The target is a PIN domain-containing protein from Methanospirillum.

Target sequence: MYYIDANVFIYAAIDNSDKGRWSRDVLQRVENNNIKAITSYLTWDEFTYALLKRINRAVAEEYSSFLFELHDLSFIPVDEKIIKSAGYFFSHYKLKPRDAIHIATAMSFDVKYMISEDSDFESIPLIKRMWMNDTWF

Starting nanobody, numbered sequentially along its chain: QVKLQESGGGLVQPGESLTLSCAVSVRGILFSNVGWYRQAPGKQREMVASIDRIRNTDYLDSVKGRFTVSRDNTKNTVKLQMNSLKPEDTAIYYCNADYEGYYGSEDYWGQGTQVTVSS

The predicted pose of the binder on its target:
Amino acid sequence: MYYIDANVFIYAAIDNSDKGRWSRDVLQRVENNNIKAITSYLTWDEFTYALLKRINRAVAEEYSSFLFELHDLSFIPVDEKIIKSAGYFFSHYKLKPRDAIHIATAMSFDVKYMISEDSDFESIPLIKRMWMNDTWF
Amino acid sequence: QVKLQESGGGLVQPGESLTLSCAVSVRGILFSNVGWYRQAPGKQREMVASIDRIRNTDYLDSVKGRFTVSRDNTKNTVKLQMNSLKPEDTAIYYCNADYEGYYGSEDYWGQGTQVTVSS
């Protein structure tokens, strides 16, 4: 099982470089039942804002609905237990608050593999960040 | 496997309209471009209209202003609205979806739907 960070969805939607191509390969594997993944409902906020800011409202509305329809992708609510755990990671690893929520969510489901461009996750014990490396599938 | 299925073709008189629809079996966010192509007997297949994942469009000059392509990624469909049809528009119309991945690229084609405009 994998945790997918918001930047993967953003790249898949709007990026025409290798980052976008790689991110689409990740989401195709989720769609085809090759991998099972979770993310946070916070991902909806980050994804929708990025599309609204960088493209327009119509595209943001369409694609934000798409997130909930990906096969074998589960969205985890941000509850009090996750936020308290995020506070720990925020303080001990100097993560941005959103990144702390992503890590706390992954840890609450014992997910060891995080798919993300953000190298800040590499400093977190018990989590292996996976990005454009050709050895993880 | 990615499957594309066109519908909406038929026989019409000049000046009439048709709407073609293309159903795609995977989520549209995964495709960079979706397009309509046509091939008349004895001619090469030509692009008629295309729409990318963020709805930028392009059109063949001879159909511009008459044809409109639209995309609904939540329903995984692409439509071609064809207005003011002319006998020269008679062809088999094909839907194409273009996948660009890090480890390879692929094109997917439907079986085609016949559009015939009476002369």

All structures and changes in binding described here are computational predictions, unconfirmed by measurement.

The first step swaps the binder's arginine 55 to lysine in CDR2 and glycine 104 to asparagine in CDR3. The modelled interface improves, and this variant becomes the current lead. Lys55 keeps the salt bridge to target Glu62, while Asn104 only grazes target Asp25. CDR1 also shifts: Ile29 gives up packing against target Ala13 and Phe66, Leu30 trades target Leu27 for Phe66, and Phe31 settles against target Ala12 and Ala13. Neither swap can be credited alone.

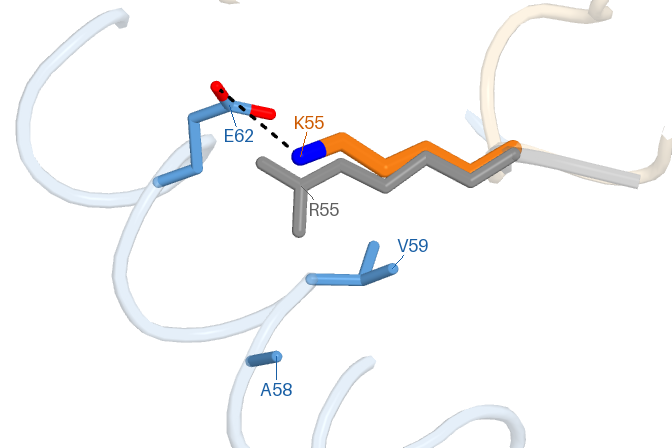
Arginine 55 to lysine near target Val59 and Glu62, with the old side chain gray, the new one orange and target residues blue. In every panel, a dashed line is a polar contact in that particular model; the description keeps to bonds found in a majority of the models.

The next step combines phenylalanine 31 to isoleucine, arginine 53 to isoleucine, tyrosine 99 to phenylalanine and tyrosine 102 to asparagine. The modelled interface deteriorates sharply, leaving no reliable pose. In the current lead, Phe31 lies against a largely hydrophobic patch, Arg53 hydrogen-bonds to the target's backbone and Asn16, and Tyr102 rests on target Asp18, Arg21, Trp22 and Met132. Disturbing all three CDRs probably removes too much support at once.

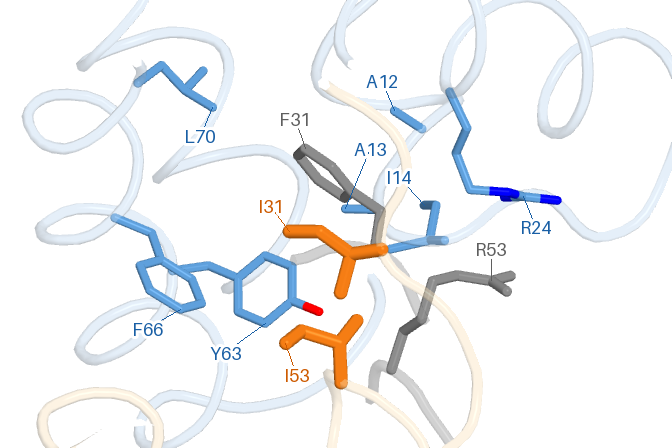
Arginine 53 to isoleucine and phenylalanine 31 to isoleucine, overlaid on the earlier pose near target Ala13, Arg24 and Tyr63.

Glycine 28 to leucine, isoleucine 29 to phenylalanine and phenylalanine 31 to leucine, all in CDR1, are then tried with tyrosine 99 to phenylalanine in CDR3. Together they improve the modelled interface and are carried forward. Where glycine made no lasting contact, Leu28 reaches target Leu27, Gln28, Glu31 and Phe66. Leu31 sits against target Ala12, Arg24 and Phe66, while Phe29 has no steady partner. Phe99 loses the tyrosine's hydrogen bonds but still lies against target Arg24 and Gln28, and binder Arg27 gains a salt bridge to target Glu31. The added hydrophobic packing is a plausible cause, though no swap is isolated.

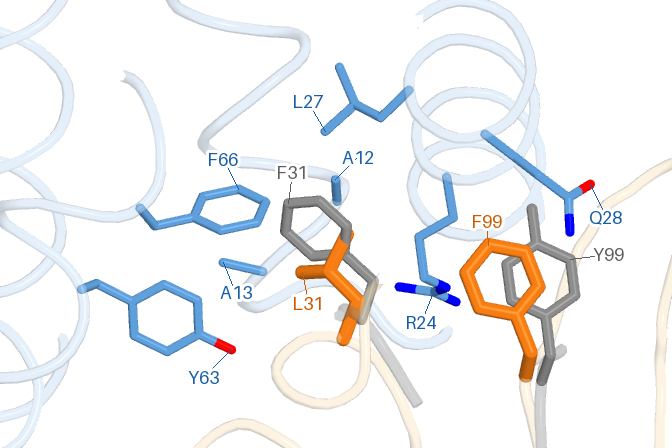
Phenylalanine 31 to leucine and tyrosine 99 to phenylalanine, with target Ala12, Arg24, Gln28 and Phe66.

Swapping tyrosine 103 to arginine in CDR3 leaves the modelled interface about level, so the current lead stays. The backbone hydrogen bond to target Asp25 survives, while the side chain exchanges packing against Asp25 for a salt bridge with target Asp134. This looks like an even trade, perhaps because the backbone bond matters most here.

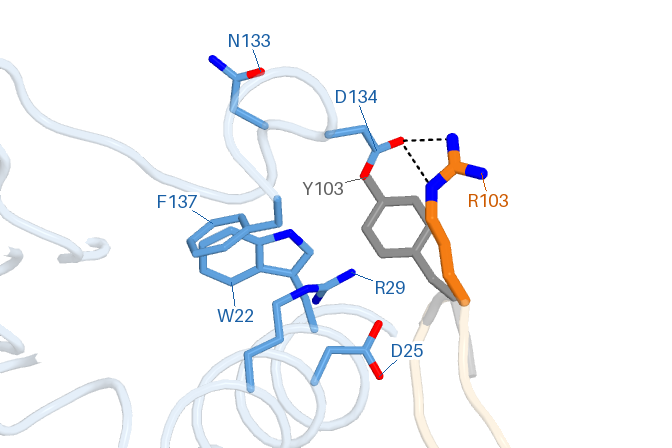
Tyrosine 103 to arginine, with target Trp22, Asp25 and Asp134.

With isoleucine 54 to methionine in CDR2, the modelled interface deteriorates greatly. Binder Ile54 nestles against target Ile14, Ile55 and Val59. Methionine keeps these partners and adds target Ala13 and Tyr63, so the contacts alone do not explain the loss. One possibility is that this patch suits a compact, branched side chain better than a long, flexible one.

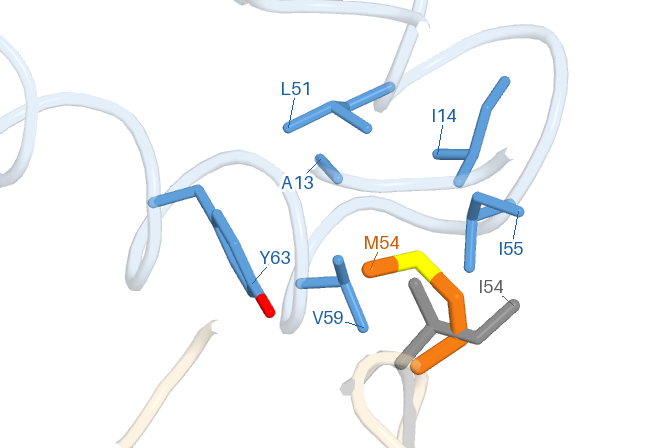
Isoleucine 54 to methionine among target Ile14, Ile55, Val59 and Tyr63.

The following step changes glutamate 100 to aspartate in CDR3. The modelled interface is essentially unchanged, and the swap is not kept. Asp100 preserves the packing against target Arg21 and the backbone hydrogen bond to target Arg24, and forms salt bridges with both. Charge pairs on a protein surface compete with water, which may be why they bring no clear gain.

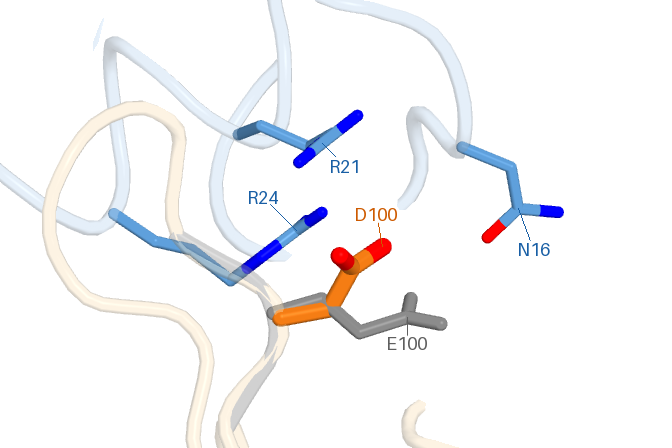
Glutamate 100 to aspartate beside target Arg21 and Arg24.

Arginine 53 to isoleucine is now tested alone, and the modelled interface deteriorates severely. From CDR2, Arg53 donates hydrogen bonds to target Asn16 and to the backbone of target Ala13 and Asp15. Isoleucine keeps a backbone bond to target Tyr63 and packs nearby, but its hydrocarbon side chain cannot replace that network. Those bonds apparently outweigh any repulsion between binder Arg53 and target Arg24.

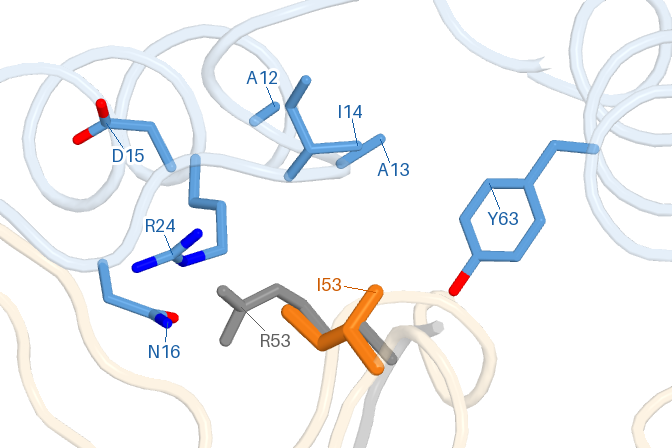
Arginine 53 to isoleucine, with target Ala13, Asp15, Asn16 and Arg24.

Another step joins leucine 31 to glutamate, arginine 53 to lysine, phenylalanine 99 to leucine and glycine 101 to asparagine. A large deterioration of the modelled interface follows, and the binder cannot be placed with confidence. Glu31 would bring a charge against target Ala12 and Phe66, and lysine lacks arginine's broad, flat array of hydrogen-bond donors. Either could be responsible, as could the CDR3 swaps.

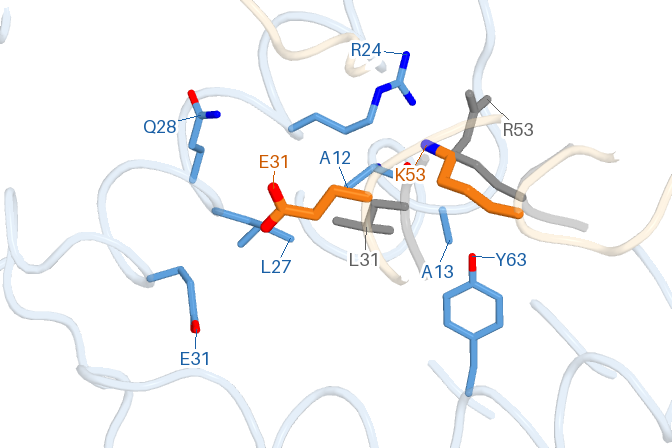
Arginine 53 to lysine and leucine 31 to glutamate, overlaid on the earlier pose near target Ala12, Arg24 and Leu27.

When leucine 30 to aspartate is paired with phenylalanine 99 to leucine, the modelled interface deteriorates heavily. No dependable pose emerges, so only the old contacts offer clues. Binder Leu30 lies against the rings of target Tyr63 and Phe66, an unlikely home for a carboxylate. Leucine at binder position 99 may also cover target Arg24 and Gln28 less well than a flat ring does.

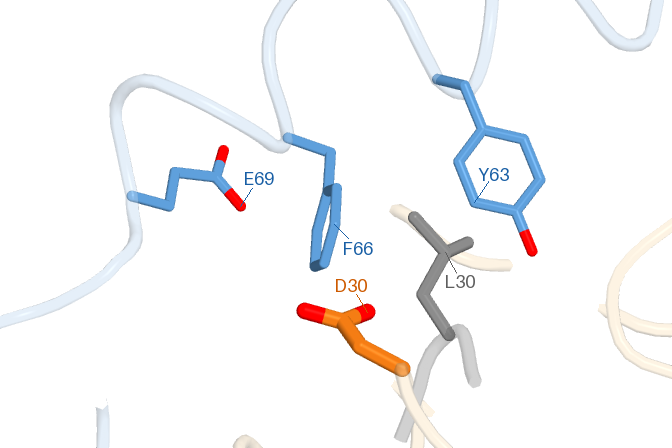
Leucine 30 to aspartate, overlaid on the earlier pose beside target Tyr63, Phe66 and Glu69.

Next come leucine 31 to isoleucine and arginine 53 to glutamate. Again the modelled interface deteriorates steeply, and the pose is uncertain. Glutamate might seem a good partner for target Arg24, but it cannot donate the hydrogen bonds that arginine offers to the target's backbone carbonyls. That is a likely cause, although the altered branching at binder position 31 may contribute.

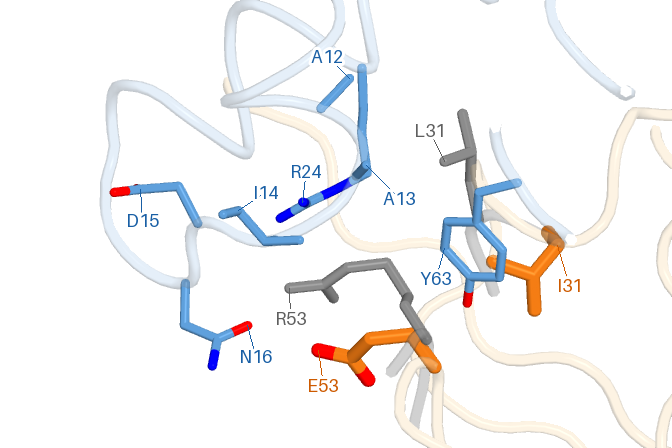
Arginine 53 to glutamate and leucine 31 to isoleucine, with target Ala13, Asp15, Asn16 and Arg24.

Serine 32 to leucine, in CDR1, improves the modelled interface and becomes part of the current lead. Neither residue makes steady contact with the target, and elsewhere binder Tyr102 loses its packing against target Met132. The contacts therefore do not explain the gain, which might come from an effect on the loop's own shape.

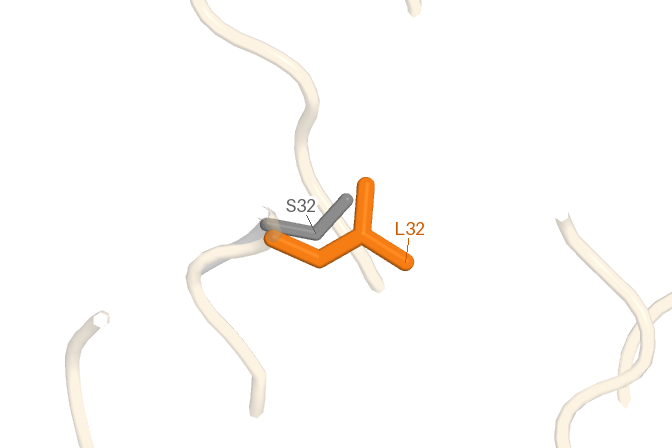
Serine 32 to leucine, with no target residue near enough to be drawn.

On this background, swapping arginine 53 to proline makes the modelled interface deteriorate drastically. Of the arginine's contacts, only the backbone hydrogen bond to target Tyr63 remains, and binder Glu100 also loses a salt bridge to target Arg24. As with isoleucine, the missing side-chain hydrogen bonds probably matter, and proline may additionally strain the loop.

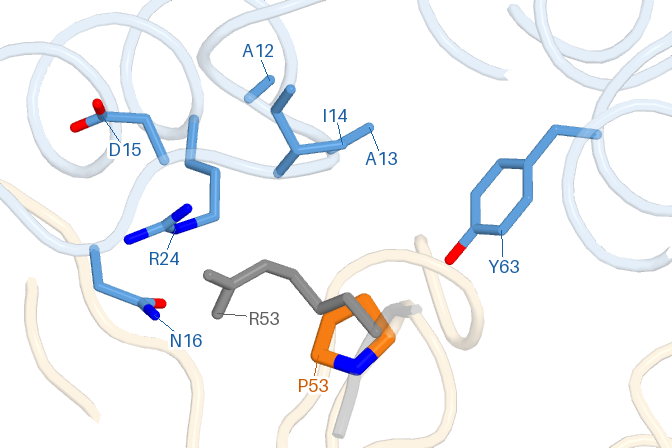
Arginine 53 to proline, with target Ala13, Asn16, Arg24 and Tyr63.

Lysine 55 to arginine restores the starting residue. The modelled interface holds roughly steady, and the current lead keeps lysine. Both side chains lie against target Glu62 and form a salt bridge with it, so either positive residue seems to serve. This hints that lysine was not the source of the first step's gain, although the surrounding sequence has since changed.

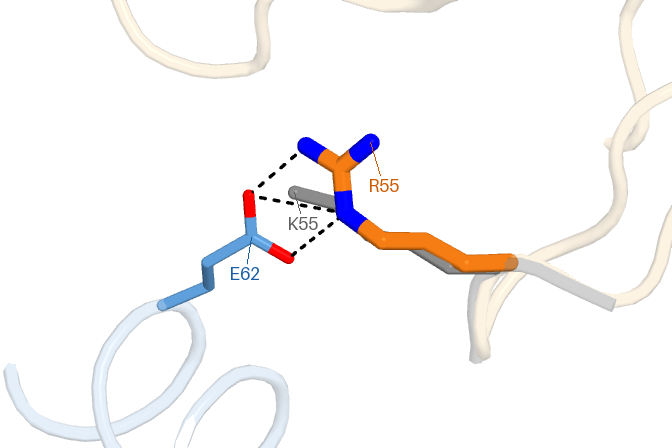
Lysine 55 to arginine beside target Glu62.

A further step swaps isoleucine 54 to histidine, and the modelled interface deteriorates by a wide margin. His54 gains a hydrogen bond to the backbone of target Ala13 and still meets target Ile14 and Ile55, but no longer Val59. Binder Leu31 also parts from target Leu27. A polar ring appears to fit this aliphatic patch poorly, even with a new hydrogen bond.

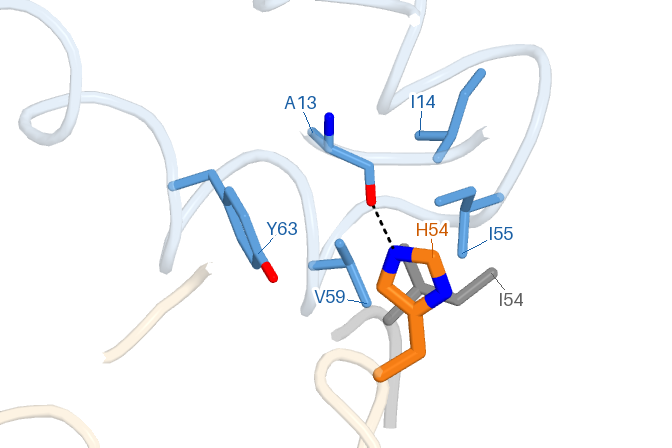
Isoleucine 54 to histidine, with target Ala13, Ile14, Ile55 and Val59.

Changing isoleucine 54 to phenylalanine brings a severe deterioration of the modelled interface. Phe54 retains only target Ile14, while binder Leu31 loses target Leu27 and binder Arg53 no longer packs against target Arg24. New CDR1 contacts, including those with target Leu70 and His71, do not compensate. Taken with methionine and histidine, this suggests that the site depends on shape as well as hydrophobicity.

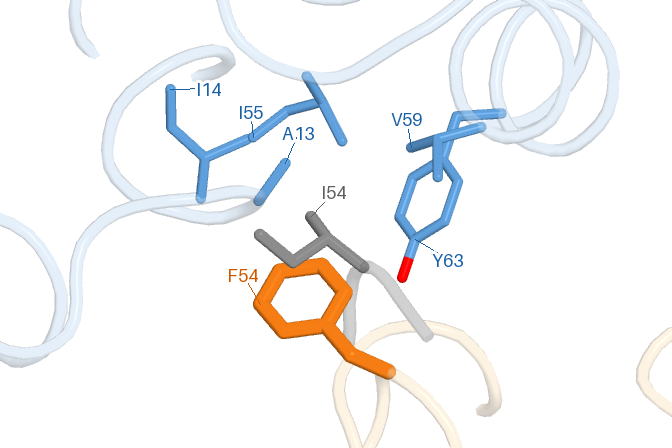
Isoleucine 54 to phenylalanine among target Ile14, Ile55 and Val59.

The best design overall is the one that gained serine 32 to leucine. It also carries glycine 28 to leucine, isoleucine 29 to phenylalanine, phenylalanine 31 to leucine, arginine 55 to lysine, tyrosine 99 to phenylalanine and glycine 104 to asparagine. Its modelled interface is greatly improved over the start and is predicted with confidence.

Final sequence: QVKLQESGGGLVQPGESLTLSCAVSVRLFLLLNVGWYRQAPGKQREMVASIDRIKNTDYLDSVKGRFTVSRDNTKNTVKLQMNSLKPEDTAIYYCNADFEGYYNSEDYWGQGTQVTVSS

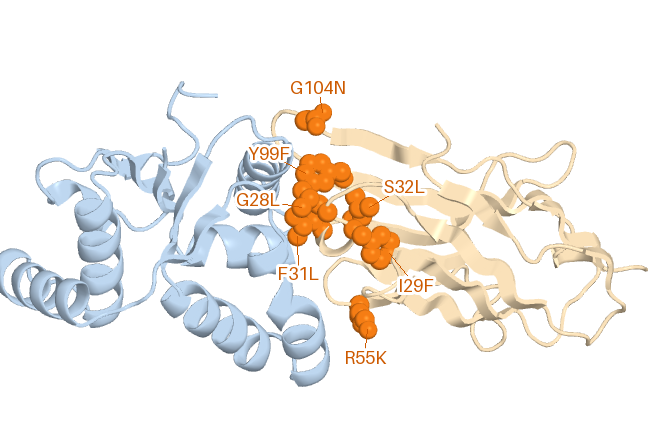
The whole final complex, with the target pale blue, the binder pale orange and side chains that differ from the start as orange spheres.

Against this target, the predictions most clearly favor keeping the binder's Arg53 and Ile54. Arginine supplies hydrogen bonds to target Asn16 and the backbone of Ala13 and Asp15, while isoleucine fits compactly against target Ile14, Ile55 and Val59. Beside them, either lysine or arginine at binder position 55 pairs with target Glu62.

In CDR1, the predictions favor leucines at 28, 30 and 31, covering the surface around target Leu27, Tyr63 and Phe66, although that evidence comes from combined swaps. Binder Arg27 adds a salt bridge to target Glu31, and Leu32 is favored without a direct contact. In CDR3, the best model has aromatic rings at 99, against target Arg24 and Gln28, and at 102, against target Asp18, Arg21 and Trp22. Binder position 100 tolerates either acidic residue, and 103 accepts tyrosine or arginine.

The predictions argue against replacing binder Arg53, against longer or ring-shaped side chains at 54 and, less certainly, against negative charges at 30 or 31. They give little reward for new salt bridges from CDR3, favoring instead a binder that preserves the CDR2 fit and presents a hydrophobic CDR1.